# Editing a minibinder against ribosomal protein bS6

Our target was the small ribosomal subunit protein bS6 from Streptococcus sanguinis.

Target sequence: MAKYEILYIIRPNIEEEAKNALVARFDSILTDNGATVVESKDWEKRRLAYEIQDFREGLYHIVNVEANDDAALKEFDRLSKINADILRHMIVKLDA

Starting binder: MSEKEREEIKKEVQEFAKIAFKKYRESGMSTTEAIAITLEEALELLKILLGSIDENFSFILIDQ

The two are predicted to dock like this:
Amino acid sequence: MAKYEILYIIRPNIEEEAKNALVARFDSILTDNGATVVESKDWEKRRLAYEIQDFREGLYHIVNVEANDDAALKEFDRLSKINADILRHMIVKLDA
Amino acid sequence: MSEKEREEIKKEVQEFAKIAFKKYRESGMSTTEAIAITLEEALELLKILLGSIDENFSFILIDQ
């Protein structure tokens, strides 16, 4: 069982209901592909290093994940890259 | 710049990010803050080295 932390940045002008649906969808992507979502939480609204899609800030969301393989992380990565509301993401495998 | 050279730069920035994340963690920074700062620094470096980056580019720091 490996542990991961995912950080992803959501565009700051998203409607609250749309943000909640996005977060729920991406949590489900992880669980549907064999992972356990230990925690999924809004972290901060933070300034970006440079403008992305004309935004200088974003909503940072954190997911703590446990999985036996990387299938869920690969699917998360794939779908995050094509989602218009996710500006950037990073997946880190944590040491035990 | 060739596509091969671009991919090599992306790989080098990913290695930079692995090293930076580890360094921040070893200094006592929380996991979440270390990830956030590492991502921000890696994106800035990509912009400097590539001039612009793919809007959908992302980092995966799946370790050894």

All structures and effects here came from computation, and none from experiment.

## Round 1

We began with four binder edits: Leu39 to Tyr, Glu55 to Ser, Ser58 to Thr and Leu61 to Trp. Leu39, in the second helix, and Leu61, in the strand, both rested against the target's Met90. In the loop between them, Glu55 grazed target Gln53 and Arg88, and Ser58 hydrogen-bonded to target Asp77.

The predicted binding outcome, compared with the starting parent sequence, was a large loss. Tyr39 gained a hydrogen bond to target Arg88, but Trp61 and the binder's Thr38 lost touch with target Met90. The bulky rings may have disturbed the fit there, though no edit can be blamed individually.

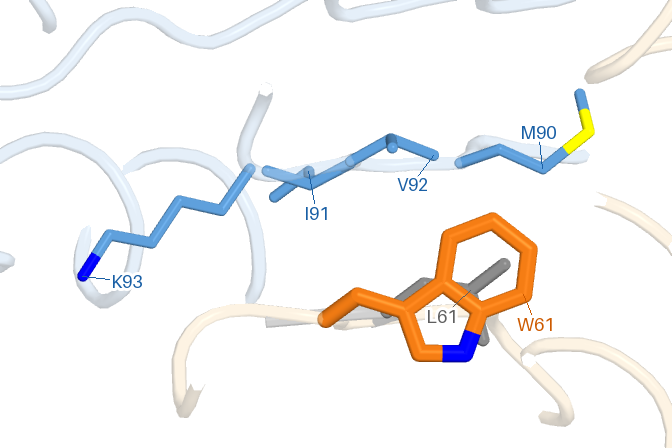
Leu61 to Trp, with the old side chain gray, the new one orange, and target Met90, Ile91, Val92 and Lys93 blue. Throughout, dashed lines are the polar contacts of just the one model drawn; the discussion ignores those that don't recur across predictions.

## Round 2

Next came two loop edits, Ile53 to Val and Ile62 to Leu. The binder's Ile53 lay against target Tyr50 and Arg88, and its Ile62 against target Lys93.

The computed effect on binding was neutral, so the parent sequence stayed. Val53 kept only target Tyr50, while Leu62 moved to target Tyr4 and Asp70, perhaps an even trade.

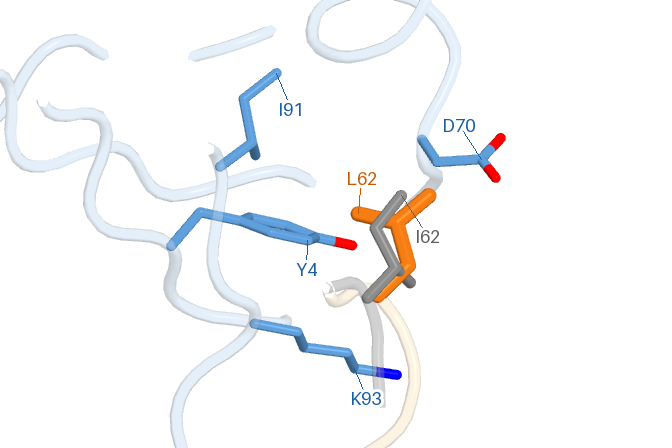
Ile62 to Leu, with target Tyr4, Asp70, Ile91 and Lys93.

## Round 3

Then we had Ile62 to Leu alone, replacing the binder residue that leaned on target Lys93.

As far as predicted binding went, this was slightly beneficial, and it gave us a new parent sequence. This time Leu62 only brushed target Ile91 and Lys93, so the contacts did not explain the gain.

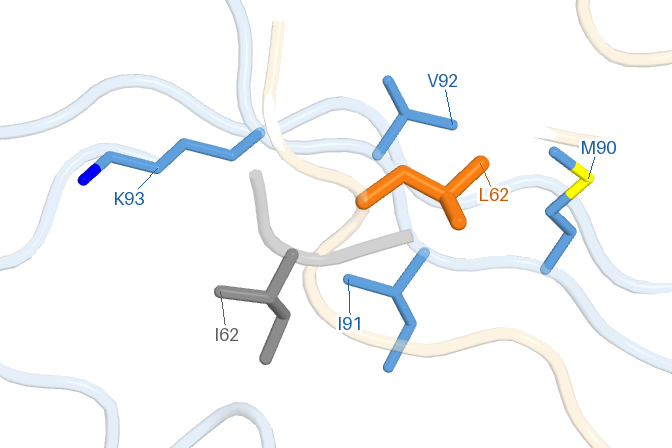
Ile62 to Leu, beside target Met90, Ile91, Val92 and Lys93.

## Round 4

Ile53 to Val was now paired with Glu55 to Asp. In the current parent sequence, both loop residues lightly touched target Arg88, and Ile53 also skimmed target Tyr50.

Against that parent, the modelled binding outcome was a wash, and neither edit was kept. Asp55 made a backbone hydrogen bond to target Arg88, which Val53 scarcely reached. Apparently that bond was not enough to lift the pair.

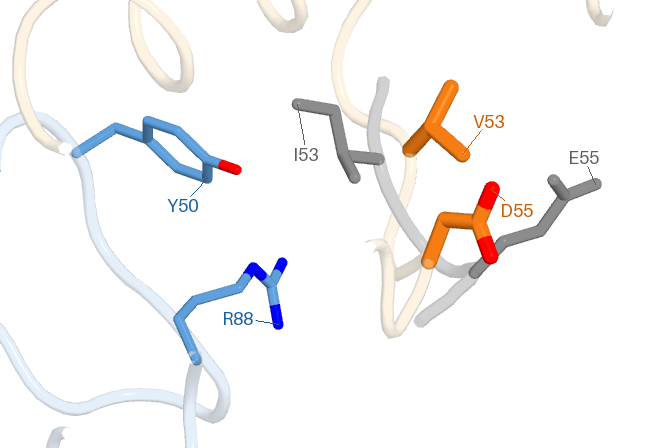
Ile53 to Val and Glu55 to Asp, with target Tyr50 and Arg88.

## Round 5

Here the only edit was Glu40 to Tyr, in the second helix. Glu40 formed a salt bridge with target Arg46 and a hydrogen bond with target Tyr60.

The predicted effect on binding was negative, and the edit was dropped. Tyr40 lay against target Ile52, Asp54 and Phe55 instead. A neutral ring cannot form a salt bridge, and its new packing probably did not repay the lost polar contacts.

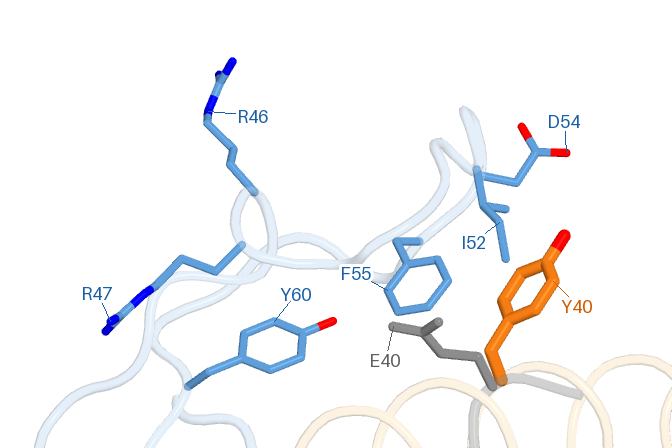
Glu40 to Tyr, with target Arg46, Ile52, Asp54, Phe55 and Tyr60.

## Round 6

This round combined Gln14 to Asn, Glu33 to Arg, Lys47 to Arg and Ile60 to Ala. Gln14, in the first helix, had no lasting target contact. In the second, Glu33 met target Trp43 and Lys47 grazed target Tyr50. The strand's Ile60 covered target Asp77 and Ile91.

For binding the target, the set was predicted to be detrimental, and it was discarded. Arg47 settled against target Tyr50. Arg33 bridged to target Glu44 but approached the positive target Arg46, and Ala60 hardly reached its old partners. Repulsion or lost packing could have been responsible.

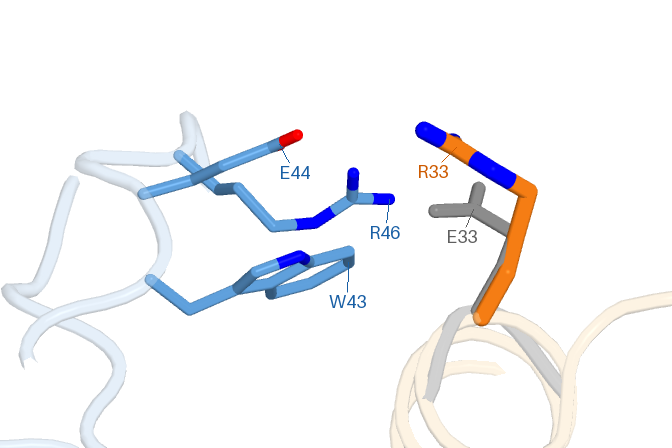
Glu33 to Arg, with target Trp43, Glu44 and Arg46.

## Round 7

Back in the loop, we had Ser58 to Glu. The serine hydrogen-bonded to target Asp77 and nestled against target Lys81 and His89.

The computed binding outcome was a loss, leaving the parent sequence unchanged. Glu58 formed a salt bridge with target Lys81, but also pressed its negative charge against target Asp77. Swapping a hydrogen bond for repulsion likely outweighed the bridge.

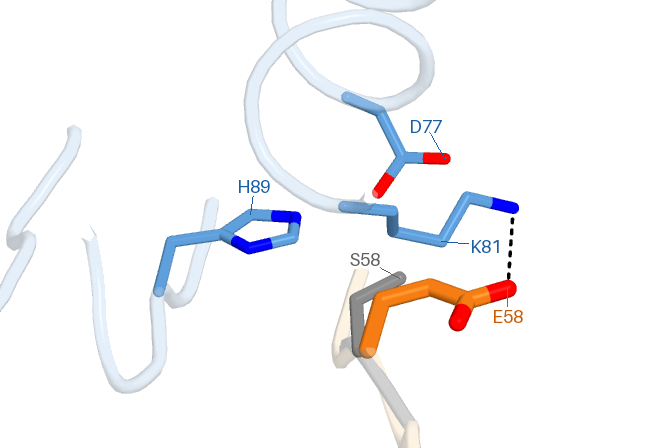
Ser58 to Glu, with target Asp77, Lys81 and His89.

## Round 8

Leu39 to Phe came with Ile60 to Ala. Leu39 touched target Ile9 and Met90, and Ile60 touched target Asp77 and Ile91.

The modelled effect on binding was strongly negative, and the parent sequence stood. Phe39 met target Arg88 and Met90, Ala60 made little contact, and the binder's Glu40 lost its salt bridge. The ring may have nudged the helix, although trimming position 60 could also have contributed.

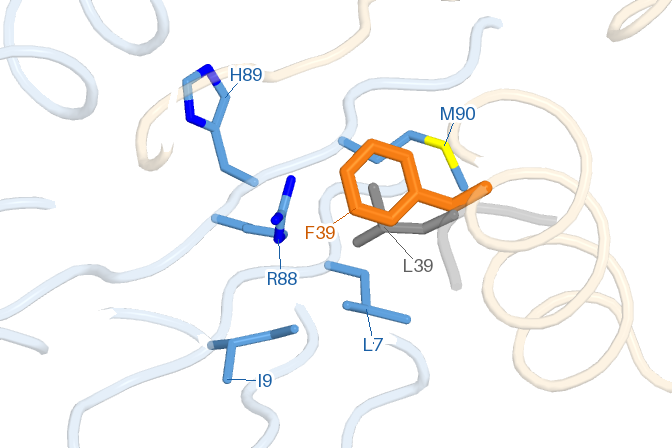
Leu39 to Phe, with target Leu7, Ile9, Arg88 and Met90.

## Round 9

The edits were Phe21 to Tyr, Ala36 to Phe, Ile53 to Leu and Asn56 to Asp. From the helices, Phe21 touched target Val92, and Ala36 sat against target Trp43 and Tyr60. In the loop, Ile53 skimmed target Tyr50 and Arg88, and Asn56 hydrogen-bonded to the backbone of target Lys81.

As far as predicted binding went, this was highly detrimental, and nothing was kept. The binder could not be placed reliably, leaving no contacts to interpret. One guess is that phenylalanine could not fit where Ala36 had been.

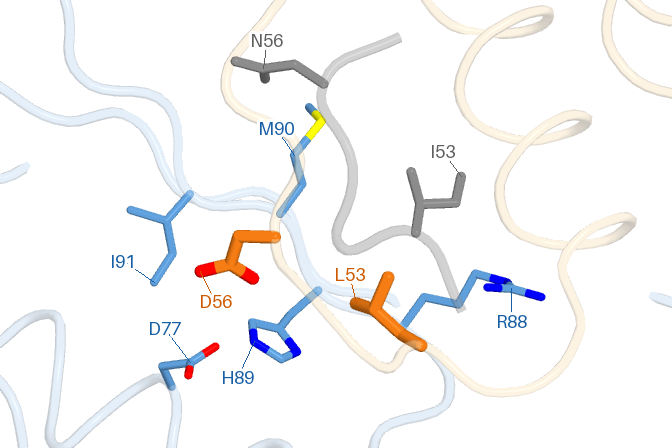
Asn56 to Asp and Ile53 to Leu, with the old binder laid onto the new pose near target Asp77, Arg88 and His89.

## Round 10

Next were Thr31 to Ser, Ile37 to Lys and Ala42 to Gly in the second helix, plus Ile60 to Val. Thr31 touched target Glu5, Ile37 grazed target Arg46, Ala42 had no regular partner, and Ile60 covered target Asp77 and Ile91.

Relative to the parent sequence, the predicted binding outcome was a gain, and all four were carried forward. Ser31 hydrogen-bonded to target Glu5, Val60 preserved the isoleucine's contacts, and Lys37 and Gly42 made no stable ones. The new bond was a plausible contributor, but it was not tested alone.

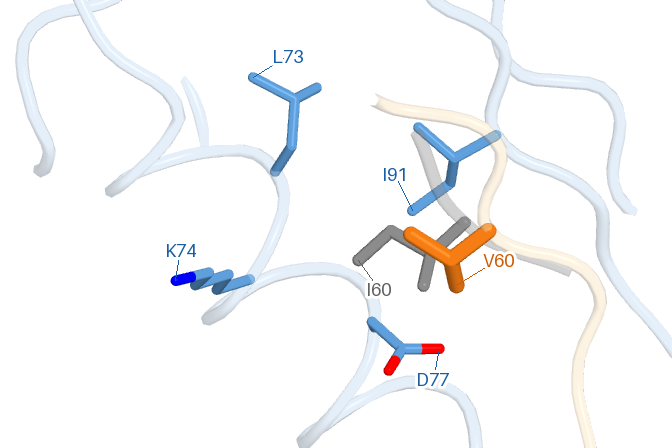
Ile60 to Val, with target Leu73, Lys74, Asp77 and Ile91.

## Round 11

Glu12 to Leu and Val13 to Ala changed the first helix, while Ser52 to Asn and Ile53 to Val changed the loop. Only Ile53 consistently met the target, at Tyr50 and Arg88.

The computed effect on binding was positive, and this became the parent sequence. Val53 touched those partners only faintly, and the other three still had none. Elsewhere, binder Asn56 reached target Lys81 and binder Leu62 reached target Leu73, so the benefit may have been indirect.

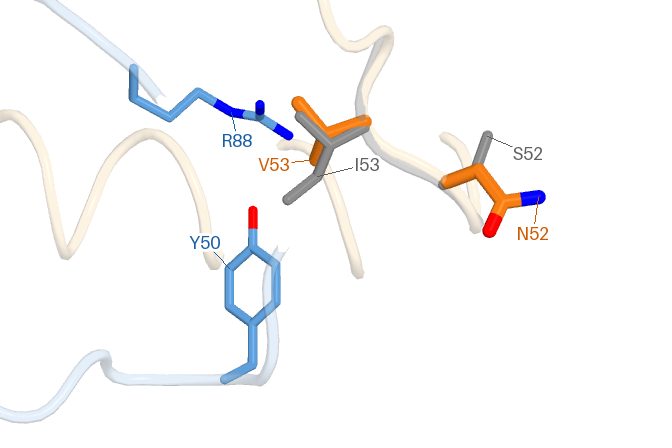
Ile53 to Val and Ser52 to Asn, with target Tyr50 and Arg88.

## Round 12

Lys10 to Tyr accompanied Glu55 to Asp. Lys10, in the first helix, had no lasting target contact, and Glu55 brushed target Gln53 and Arg88.

For binding the target, the pair was predicted to be beneficial, and both joined the parent sequence. Asp55 again made a backbone hydrogen bond to target Arg88, while Tyr10 found no partner. That bond had also appeared in the neutral round 4, so the contacts did not fully explain this result.

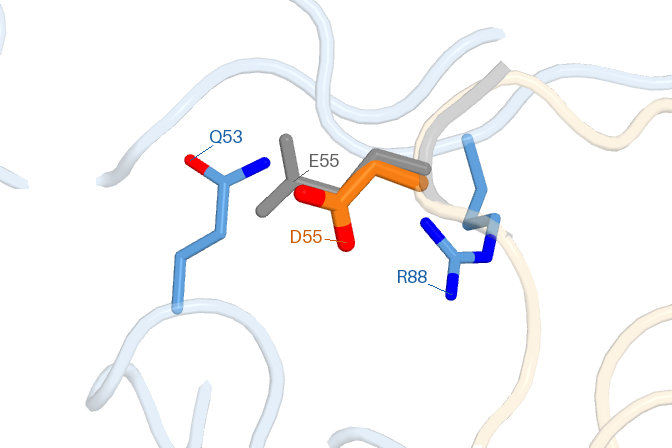
Glu55 to Asp, with target Gln53 and Arg88.

## Round 13

Then came Leu39 to Phe with Val60 to Lys. Leu39 rested on target Ile9 and Met90, and Val60 by now only grazed target Asp77 and Ile91.

The modelled binding outcome was a loss, so we kept the parent sequence. Phe39 added target Leu7, Tyr60 and Arg88 as partners, and Lys60 bridged to target Asp77. However, Lys60 also neared the positive target Lys81, and binder Phe59 lost its backbone bond to target His89. Those costs may have outweighed the extra contacts.

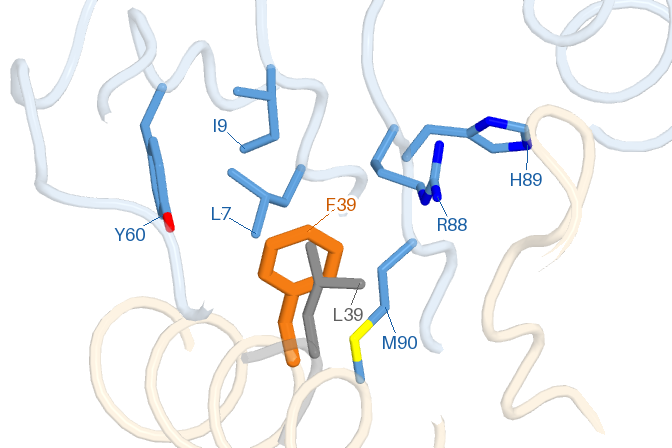
Leu39 to Phe, with target Leu7, Ile9, Tyr60, Arg88 and Met90.

## Round 14

This round brought Glu33 to Arg, Lys47 to Arg, Val60 to Glu and Leu62 to Phe. Glu33 touched target Trp43 near target Glu44, and Lys47 touched target Tyr50. Val60 skimmed target Asp77 and Ile91, while Leu62 lay against target Tyr4, Asp70 and Leu73.

The predicted effect on binding was negative, and none was retained. Arg47 kept its partner and Phe62 spread more widely, but Glu60 lost contact. Arg33 again bridged to target Glu44 while nearing target Arg46. Poorly placed charges were one possible cause.

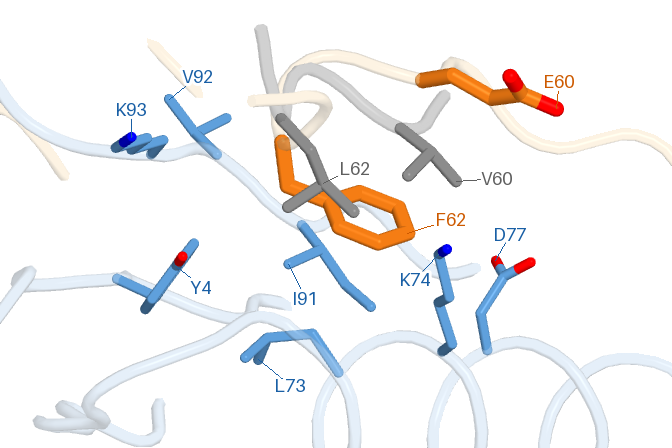
Leu62 to Phe and Val60 to Glu, with target Tyr4, Leu73, Lys74, Asp77 and Ile91.

## Round 15

In the second helix, we had Ser31 to Tyr and Ile35 to Lys. Ser31 hydrogen-bonded to target Glu5, and Ile35 sat among target Glu5, Leu7, Met90 and Val92.

As far as computed binding went, the pair was severely detrimental and was dropped. Tyr31 shifted to target Leu94. Lys35 bridged to target Glu5 but left target Met90, and binder positions 31 and 32 lost their hydrogen bonds. Those losses, with a charge in a largely hydrophobic patch, probably did the damage.

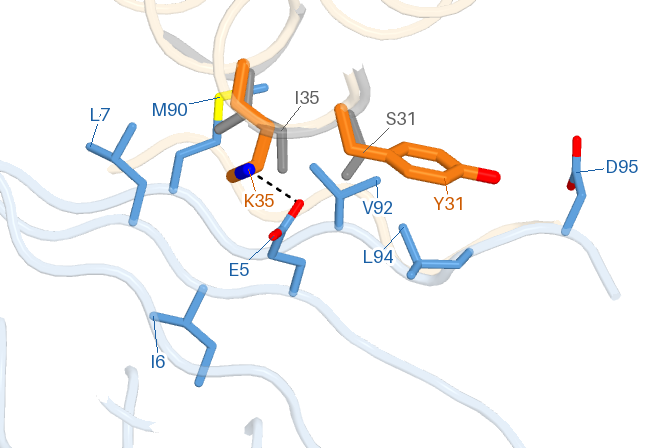
Ile35 to Lys and Ser31 to Tyr, with target Glu5, Leu7, Met90, Val92 and Leu94.

## Round 16

Leu39 to Tyr was paired with Gln64 to Tyr. Leu39 touched target Ile9 and Met90, and the terminal Gln64 hydrogen-bonded to the backbone of target Lys93.

The predicted binding outcome was a large loss, and the parent sequence remained. Both tyrosines kept those contacts, and Tyr39 added target Arg88, but binder Phe59 lost its backbone bond to target His89. Again, a ring at position 39 may have strained the surrounding fit.

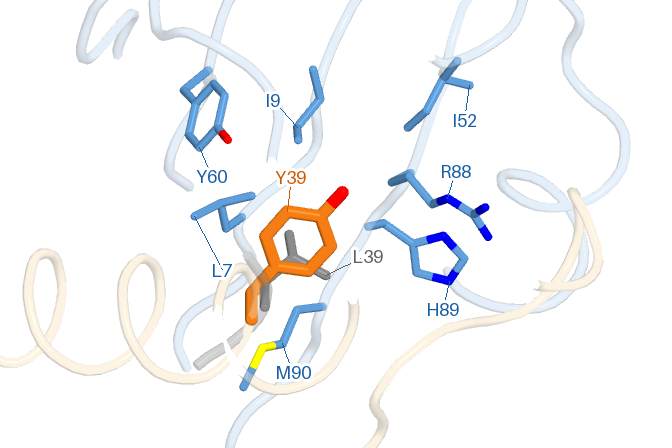
Leu39 to Tyr, with target Ile9, Tyr60, Arg88, His89 and Met90.

## Round 17

The binder edits were Gly42 to Ala, Glu44 to Arg, Asp55 to Glu and Leu62 to Ile. In the second helix, Gly42 had no regular partner and Glu44 grazed target Ala49 and Tyr50. Asp55 had its backbone bond to target Arg88, and Leu62 touched target Tyr4, Asp70 and Leu73.

The modelled effect on binding was slightly negative, so the set was not kept. Ala42 found no partner, Arg44 settled against target Ala49, and Glu55 added bonds to target Gln53 and Arg88. Binder Ile62 traded target Leu73 for Lys93. Reversing round 3 might account for the small decline.

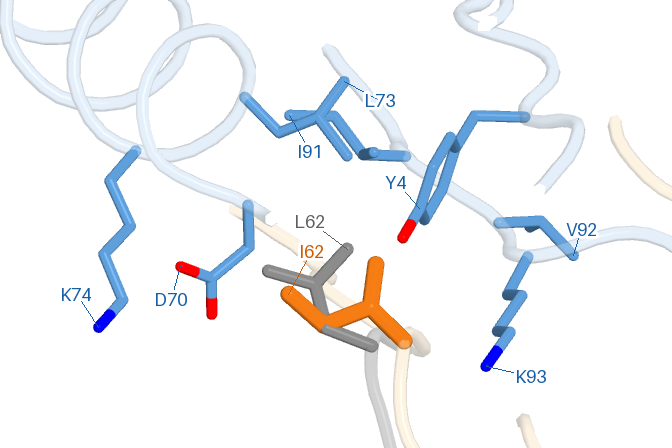
Leu62 to Ile, with target Tyr4, Asp70, Leu73 and Lys93.

## What the predictions favored

The best design emerged from round 12 and was predicted to bind far better than the start. It carried the edits of rounds 3, 10, 11 and 12.

Final binder: MSEKEREEIYKLAQEFAKIAFKKYRESGMSSTEAIAKTLEEGLELLKILLGNVDDNFSFVLLDQ

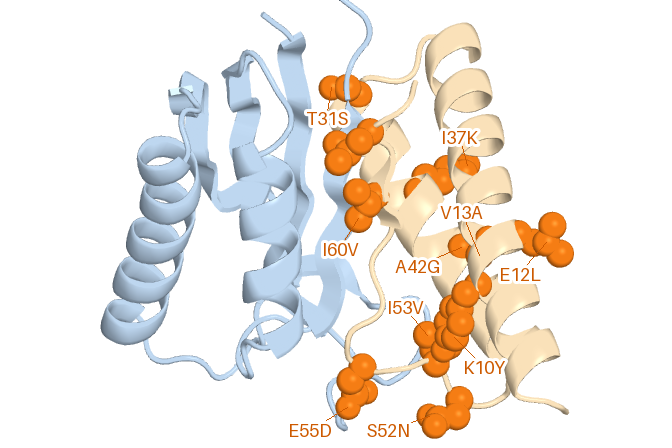
The final complex, with the target pale blue, the binder pale orange and side chains that differ from the start as orange spheres.

So what did this target want? The predictions favored a binder helix presenting aliphatic Ile35 and Leu39 to the target's hydrophobic Leu7, Ile9, Met90 and Val92, with a small Ala36 against target Trp43 and Tyr60. Around that core, they favored hydroxyls at binder positions 31 and 32 for target Glu5, and glutamate at 40 for target Arg46 and Tyr60.

The favored designs also paired the backbone of binder Phe59 and Leu61 with the target strand from His89 to Lys93. Nearby, they had a small hydrogen-bonding serine at binder position 58, a branched hydrophobic residue at 60 and, by a slight margin, leucine at 62.

Single edits argued against tyrosine at binder position 40 and glutamate at 58. With less certainty, because the edits came in groups, the predictions also disfavored rings at 36 and 39, lysine at 35, arginine at 33, and alanine or a charge at 60.